Client: The target is a PadR family transcriptional regulator from Alphaproteobacteria: MARRSNISRQTRTALAALCERPRDWHYGYDLMERTGIASGTLYPMLIRLCDQGNLEARWVPSPHEGRPPRHAYRLTASGLALARDNAPGDAPTPQHSKGFAV

The starting nanobody is: QVQLVESGGGLVQPGGSLRLSCAASGFSFLFSMDNWVRQPPGKGLEWVSGIIPIVSITTYADSVEGRFTIIRDNDKKMVYLQMTSLKTEDTAVYYCARYDFLFPDSDDKHEGQGTQVTVSS

This is the structural model for those sequences.
């Protein structure tokens, strides 16, 4: 099937995790725990998805005084469509290289 | 070893401007977040502003948004806080602090000795 985009397996896993609760805001730590994706891979991926308009981010105040706010993420309408078109459970994406896929 | 050294504090009149500097050296994590945190006299720590250098995302506490600007110079390994329209409420010791962006609530942090800013007539 020629219509499938060349999205990495890890990107598809992250999109699926976000799509499980599409109206909720997800913290990066929670996404790492749910997906098993290491932070060095996950956070550049989340930022690329934001740059593409597939993910939105907001700052949530820390409950601890003096600590920086937390960055939370949610799929946009286009991100939700992308997640549904690329649901995981497939064989690994054969051509994806780390860190450059969007 | 991470070392953070703040400078540029001083006495300034209300409505004035001041630029704080933070020299950062040592190991830097991929997702470190460089921050300014302040402690007003007799009060607890208050987060002021942060920048995530790898993606140049900035964020500000509501009390300073529109008046303060955080700037990262990657070549000089410097972080600045440009403060304008200063108020007496901005009087505090200002610390440059580095937190893990991934786990900002963790106990792992690095901070300097601070620089005093006094806004008074």
């Amino acid at each position: 099937m020629a219509r499938r985009s060349n999205i990495s397996r890890q990107t598809r896993t992250a999109l699926a995790a976000l799509c499980e609760r599409p109206r909720d805001w997800h913290y990066g730590y929670d996404l790492m725990e749910r997906t098993g994706i290491a932070s060095g891979t996950l956070y550049p991926m989340l930022i690329r998805l934001c740059d593409q308009g597939n993910l939105e981010a907001r700052w949530v105040p820390s409950p601890h005084e003096g600590r920086p706010p937390r960055h939370a993420y949610r799929l946009t309408a286009s991100g939700l469509a992308l997640a549904r078109d690329n649901a995981p459970g497939d064989a690994p994406t054969p051509q994806h290289s780390k860190g450059f896929a969007v | 070893q991470v070392q953070l050294v703040e400078s540029g504090g001083g006495l300034v009149q209300p409505g004035g401007s001041l630029r704080l500097s933070c020299a950062a050296s040592g190991f830097s994590f991929l997702f470190s977040m460089d921050n300014w945190v302040r402690q007003p006299p007799g009060k607890g720590l208050e987060w002021v502003s942060g920048i995530i250098p790898i993606v140049s995302i900035t964020t500000y506490a509501d009390s300073v948004e529109g008046r303060f600007t955080i700037i990262r110079d990657n070549d000089k390994k410097m972080v600045y806080l440009q403060m304008t329209s200063l108020k007496t409420e901005d009087t505090a010791v200002y610390y440059c602090a580095r937190y893990d962006f991934l786990f900002p609530d963790s106990d792992d942090k690095h901070e300097g000795q601070g620089t005093q800013v006094t806004v008074s007539s």

Consultant: Every structure and every effect on binding here is a computational prediction, not a measurement.

Client: Numbering sequentially along each chain, what does the binder mutation T59->M do?

Consultant: It is predicted to weaken binding. The threonine rests against target W59, and with methionine no reliable pose emerges. The longer side chain may not fit there.

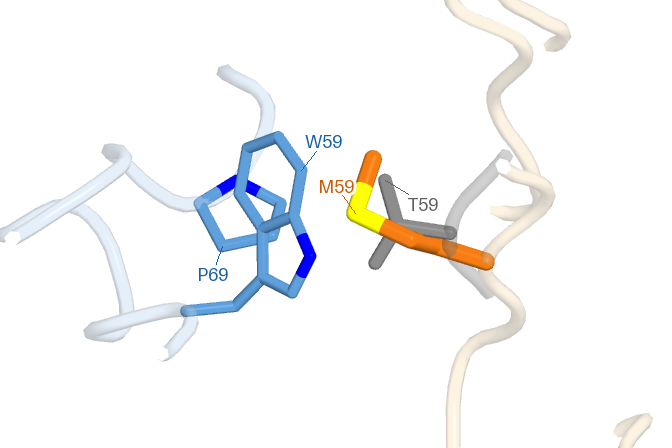
T59->M near target W59 and P69, with the old side chain gray, the new one orange and target residues blue. In every panel, a dashed line is a polar contact in that particular model; the description keeps to bonds found in a majority of the models.

Client: What about T58->Y, next door?

Consultant: It is predicted to be neutral and is not kept. Threonine only grazes target W59, and tyrosine finds no lasting contact.

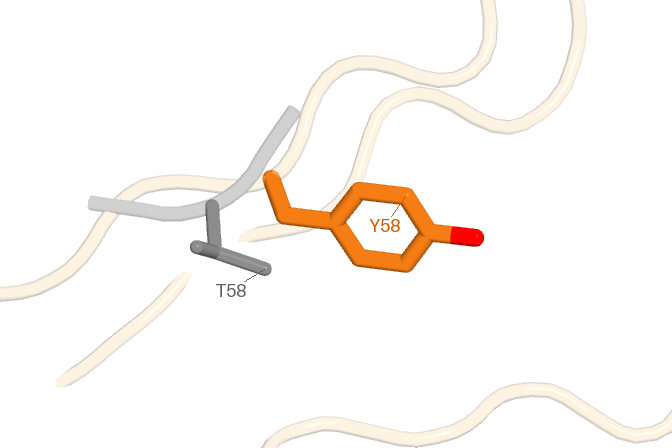
T58->Y, with no target residue close enough to draw.

Client: And M33->W?

Consultant: Binding is expected to stay about the same, so methionine remains. It lies against target W59 and P68. Tryptophan also reaches P69, but binder W47 loses target G66, possibly offsetting that gain.

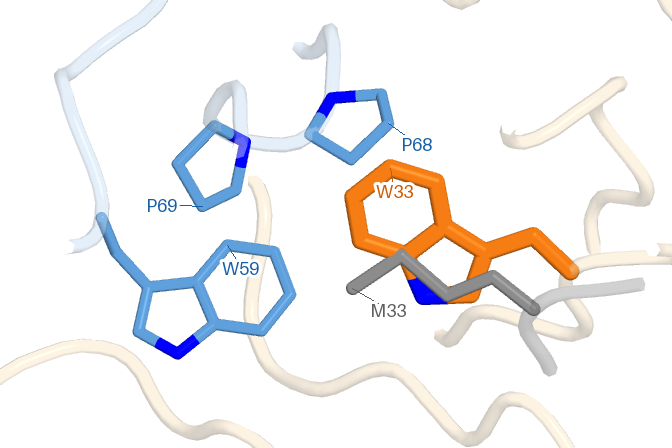
M33->W beside target W59, P68 and P69.

Client: How does M33->L fare?

Consultant: This candidate is predicted to bind more weakly. Methionine's contacts with target W59 and P68 give way to an uncertain pose, perhaps because branched leucine adapts less readily.

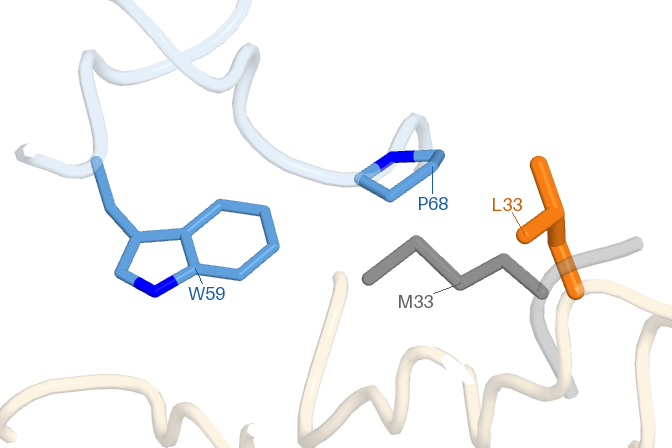
M33->L laid onto the earlier pose, with target W59 and P68.

Client: And M33->Y?

Consultant: It is predicted to strengthen binding and gives the new working design. Tyrosine keeps target W59 and P68 and adds a hydrogen bond to the P69 backbone, although binder I57 loses W59. A ring tipped with a hydroxyl seems to suit this spot.

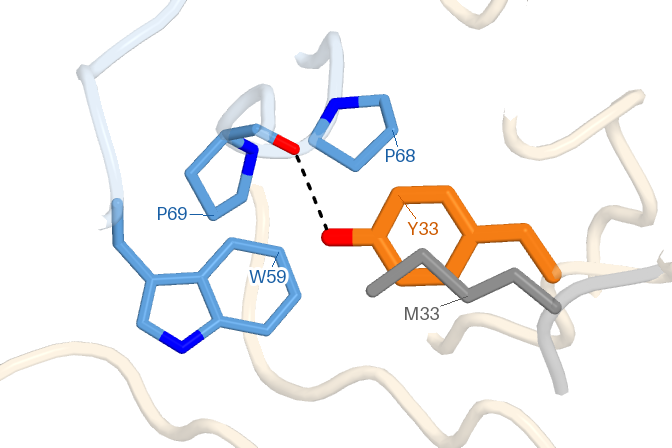
M33->Y with target W59, P68 and P69.

Client: From there, what does Y33->I do?

Consultant: It is expected to hurt badly, and the binder has no dependable placement. Isoleucine lacks both the ring that meets target W59 and P68 and the hydroxyl for bonding to P69, which probably explains the drop.

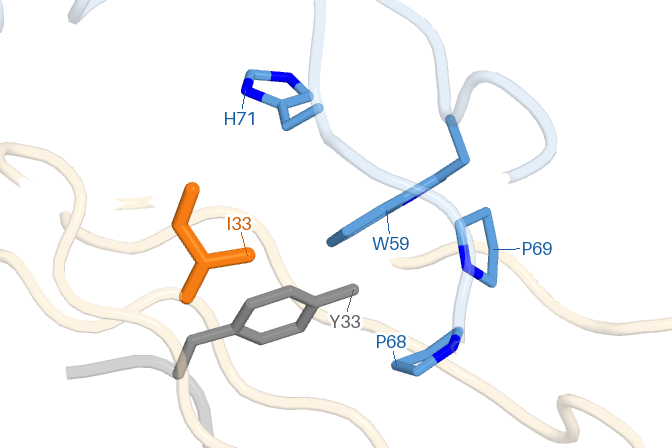
Y33->I near target W59, P68, P69 and H71.

Client: What about Y99->R?

Consultant: Much weaker binding is predicted. Tyrosine sits against target R67 and P68, whereas arginine yields no convincing pose. Its positive charge may repel R67.

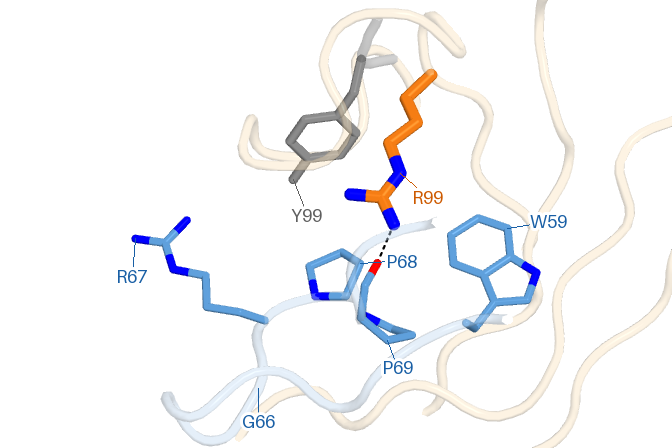
Y99->R near target G66, R67 and P68.

Client: Suppose Y33->M and P104->E come together?

Consultant: The pair is predicted to be strongly deleterious, with no trustworthy pose. It removes the tyrosine bonded to target P69 and a proline that touches target R70 and bonds through its backbone to R67. Proline's rigidity may matter, but its share cannot be separated.

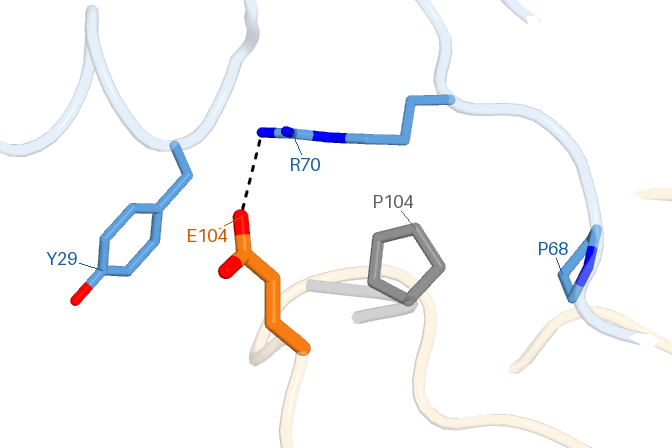
P104->E near target Y29, P68 and R70.

Client: And L102->M with F103->D?

Consultant: This candidate is predicted to bind more tightly, and both mutations enter the working design. Leucine touches target S39 and Y43; methionine adds G28, M32 and L42, plus a backbone-to-backbone hydrogen bond with Y29. At binder position 103, aspartate keeps target Y29 but gives up M32, and binder L45 loses its bond to target E65. Flexible methionine may settle further among the helices, though neither mutation is isolated.

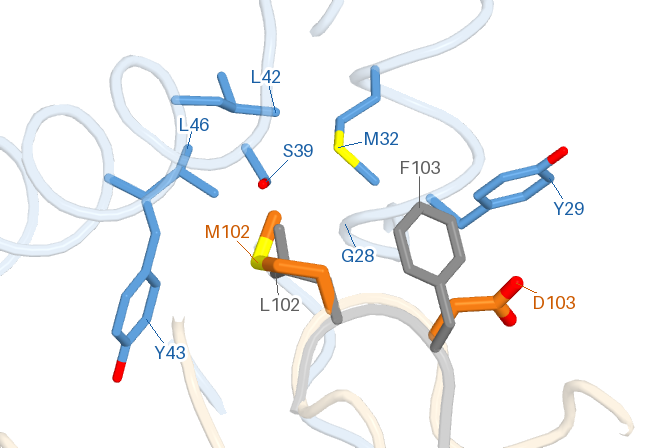
L102->M and F103->D with target Y29, M32, S39, L42 and Y43.

Client: What happens with S106->W?

Consultant: It is expected to hurt. Serine's backbone bond to target R67 is traded for contact with P68 and R70. Binder Y99 and P104 also lose their hold on R67, and binder D105 its bond to target S62, suggesting that the bulk disturbs the loop.

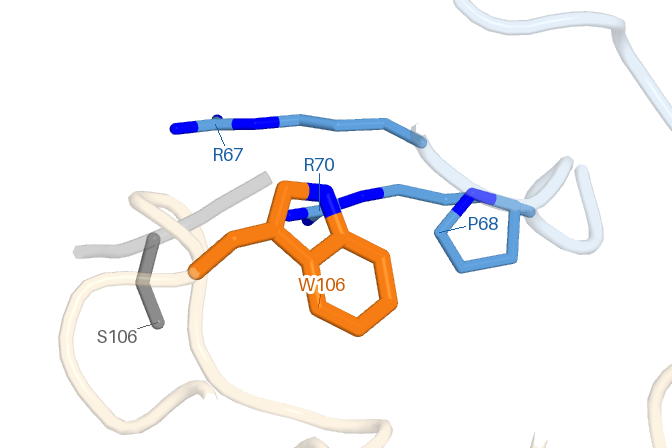
S106->W beside target R67, P68 and R70.

Client: And D103->L?

Consultant: Binding is predicted to weaken. Aspartate touches target Y29, while leucine has no steady partner. Binder M102 loses its bond to Y29, and binder D105 lets go of target S62 and H64, so aspartate may help shape the loop.

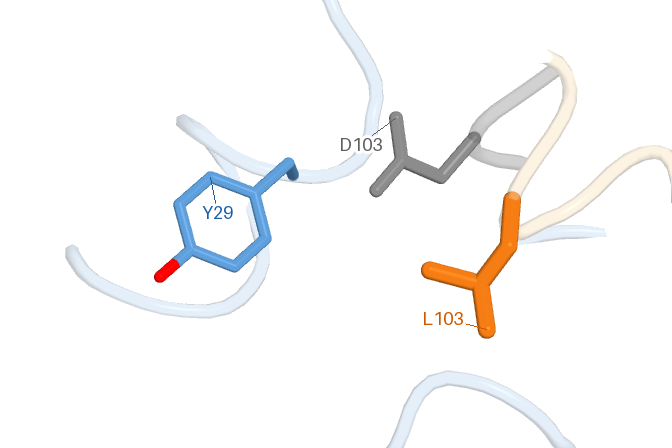
D103->L near target Y29.

Client: What does D107->E do?

Consultant: No real change is predicted, and aspartate stays. Either acid only brushes target R67.

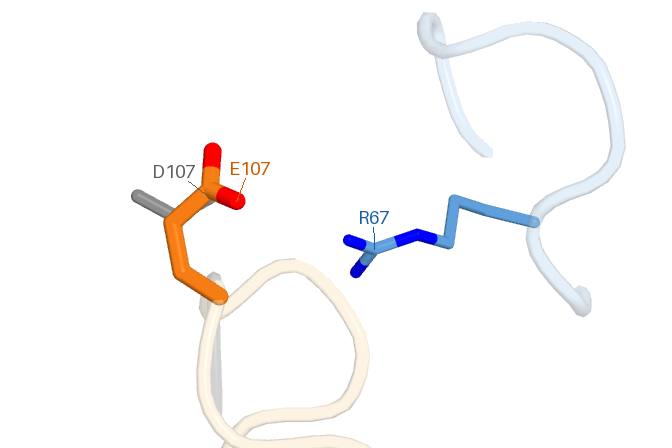
D107->E near target R67.

Client: How about F31->D?

Consultant: It is predicted to be deleterious. Phenylalanine covers target G40, Y43 and P44, and aspartate holds none of them. Binder I52 and I54 pick up target Y43, and binder V55 gains target I47, apparently without making up for the ring.

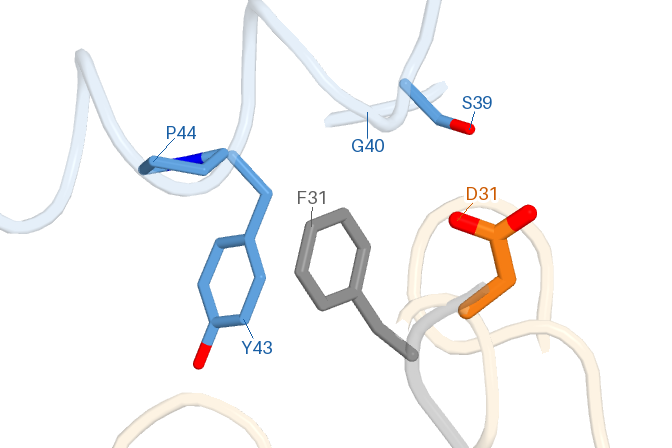
F31->D near target S39, G40, Y43 and P44.

Client: And F101->P?

Consultant: This candidate is predicted to bind more weakly. Phenylalanine spans target Y43, W59 and H71, but proline reaches only Y43. Losing that aromatic bridge seems to outweigh gains elsewhere, including a hydrogen bond from binder D100 to target S39.

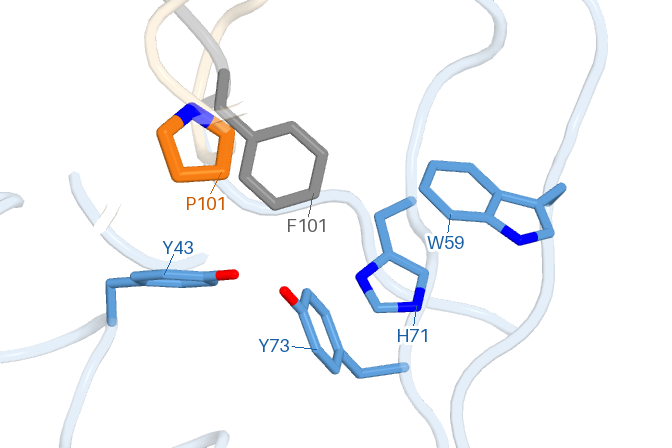
F101->P with target Y43, W59, H71 and Y73.

Client: What about K109->Y?

Consultant: It is expected to help and joins the working design. Both side chains lean on target R67, but lysine brings a like charge close to it. Tyrosine presumably keeps the contact without the repulsion.

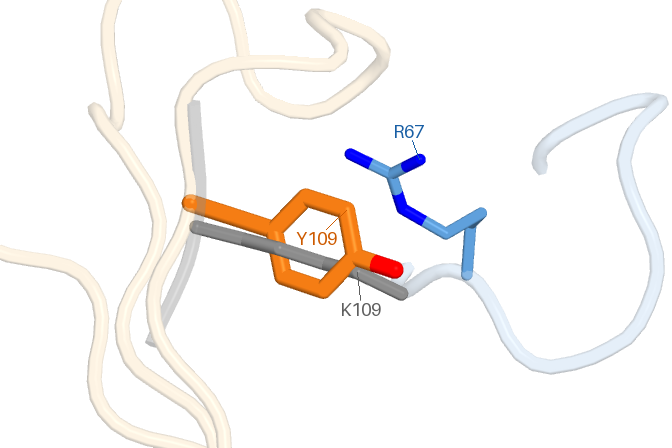
K109->Y beside target R67.

Client: And I52->F together with D103->F?

Consultant: They are predicted to weaken binding greatly. Isoleucine meets target W59 and aspartate meets target Y29, but with both replaced the pose is unreliable. Crowding near W59 or a reshaped binder loop could be responsible.

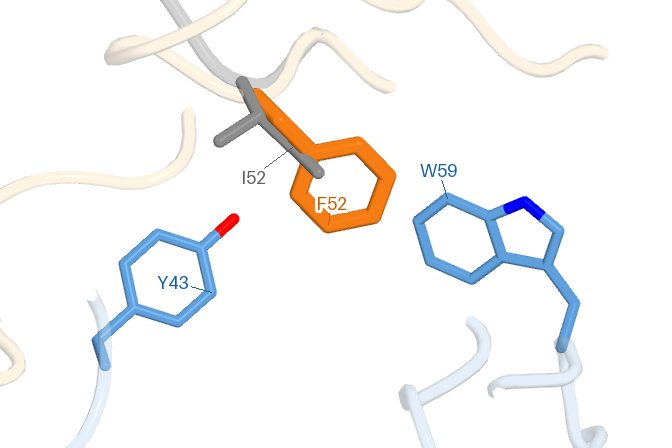
I52->F laid onto the earlier pose, with target Y43 and W59.

Client: How do F31->D and D34->M fare together?

Consultant: The pair is predicted to be beneficial, and both are carried forward. Position 31 gives up target S39, G40, Y43 and P44, while position 34 has no steady contact before or after. Binder P53 and I54 now lie against target Y43, with P53 adding a backbone hydrogen bond, though binder Y33 loses target W59 and binder V37 loses target G66. Since F31->D alone is expected to hurt an earlier design, context seems to matter. The contacts do not explain what M34 contributes.

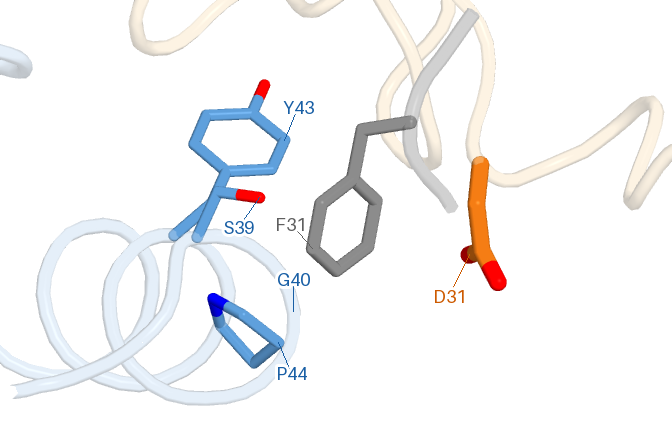
F31->D with target S39, G40, Y43 and P44.

Client: What about F101->L with M102->W?

Consultant: This candidate is predicted to bind far more weakly. Leucine drops target Y43 and W59 and merely skims R70 and H71. Tryptophan keeps only target S39 and Y43, losing M32, L42, L46, Y73 and the backbone bond to Y29. Leucine may be too small and tryptophan too bulky, but their effects are entangled.

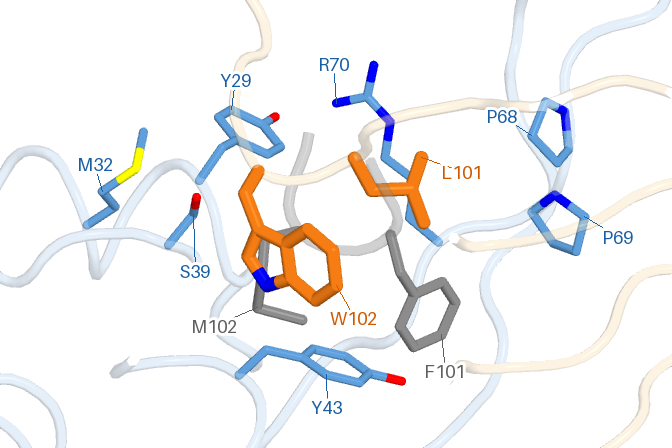
F101->L and M102->W near target Y29, M32, S39, Y43 and R70.

Client: And D100->G with D105->S?

Consultant: They are expected to hurt severely. Binder D100 hydrogen-bonds to target S39, while binder D105 bonds to target S62 and R67, touches H64 and forms a salt bridge with R70. Neither replacement holds a contact and the pose shifts, suggesting that one or both acids anchor the loop.

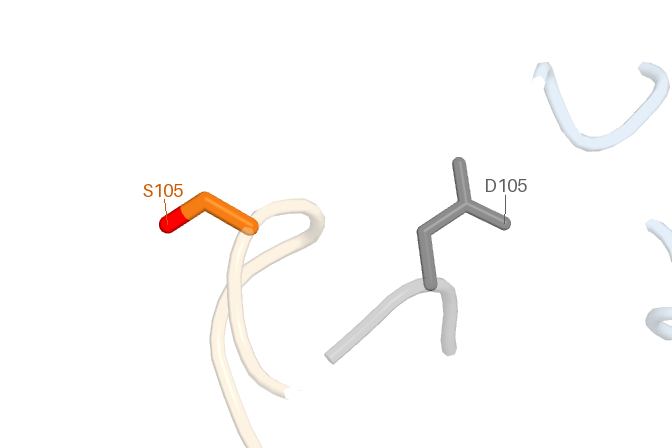
D105->S with the old binder laid onto the new pose and no target residue close enough to draw.

Client: Which design comes out best overall?

Consultant: The one carrying F31->D, M33->Y, D34->M, L102->M, F103->D and K109->Y. It is predicted to bind far more tightly than the start, with a confidently modelled interface: QVQLVESGGGLVQPGGSLRLSCAASGFSFLDSYMNWVRQPPGKGLEWVSGIIPIVSITTYADSVEGRFTIIRDNDKKMVYLQMTSLKTEDTAVYYCARYDFMDPDSDDYHEGQGTQVTVSS

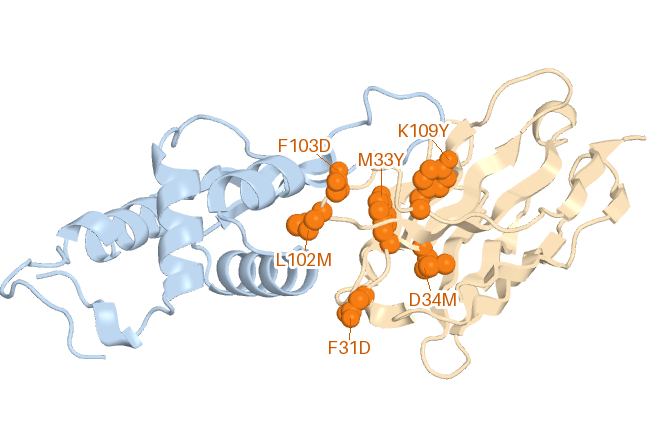
The final complex, with the target pale blue, the binder pale orange and side chains that differ from the start as orange spheres.

Client: So what does this target want from a binder?

Consultant: Along the target's G66 to P69 loop, the predictions favor aromatic side chains: binder W47, Y99, Y109 and Y33, which also bonds to the backbone. Toward the target's helices, they favor slender, flexible M102 on the binder, with P53 and I54 against target Y43 and aromatic F101 bridging to target W59. They also favor aspartates at binder positions 100, 103 and 105, and compact P104 and S106 with their backbone bonds to target R67.

They disfavor positive charge near that arginine, branched aliphatic residues at binder position 33, and added bulk at 59 or 106. Larger side chains at 52 and 102 look risky too, though that evidence comes only from paired mutations.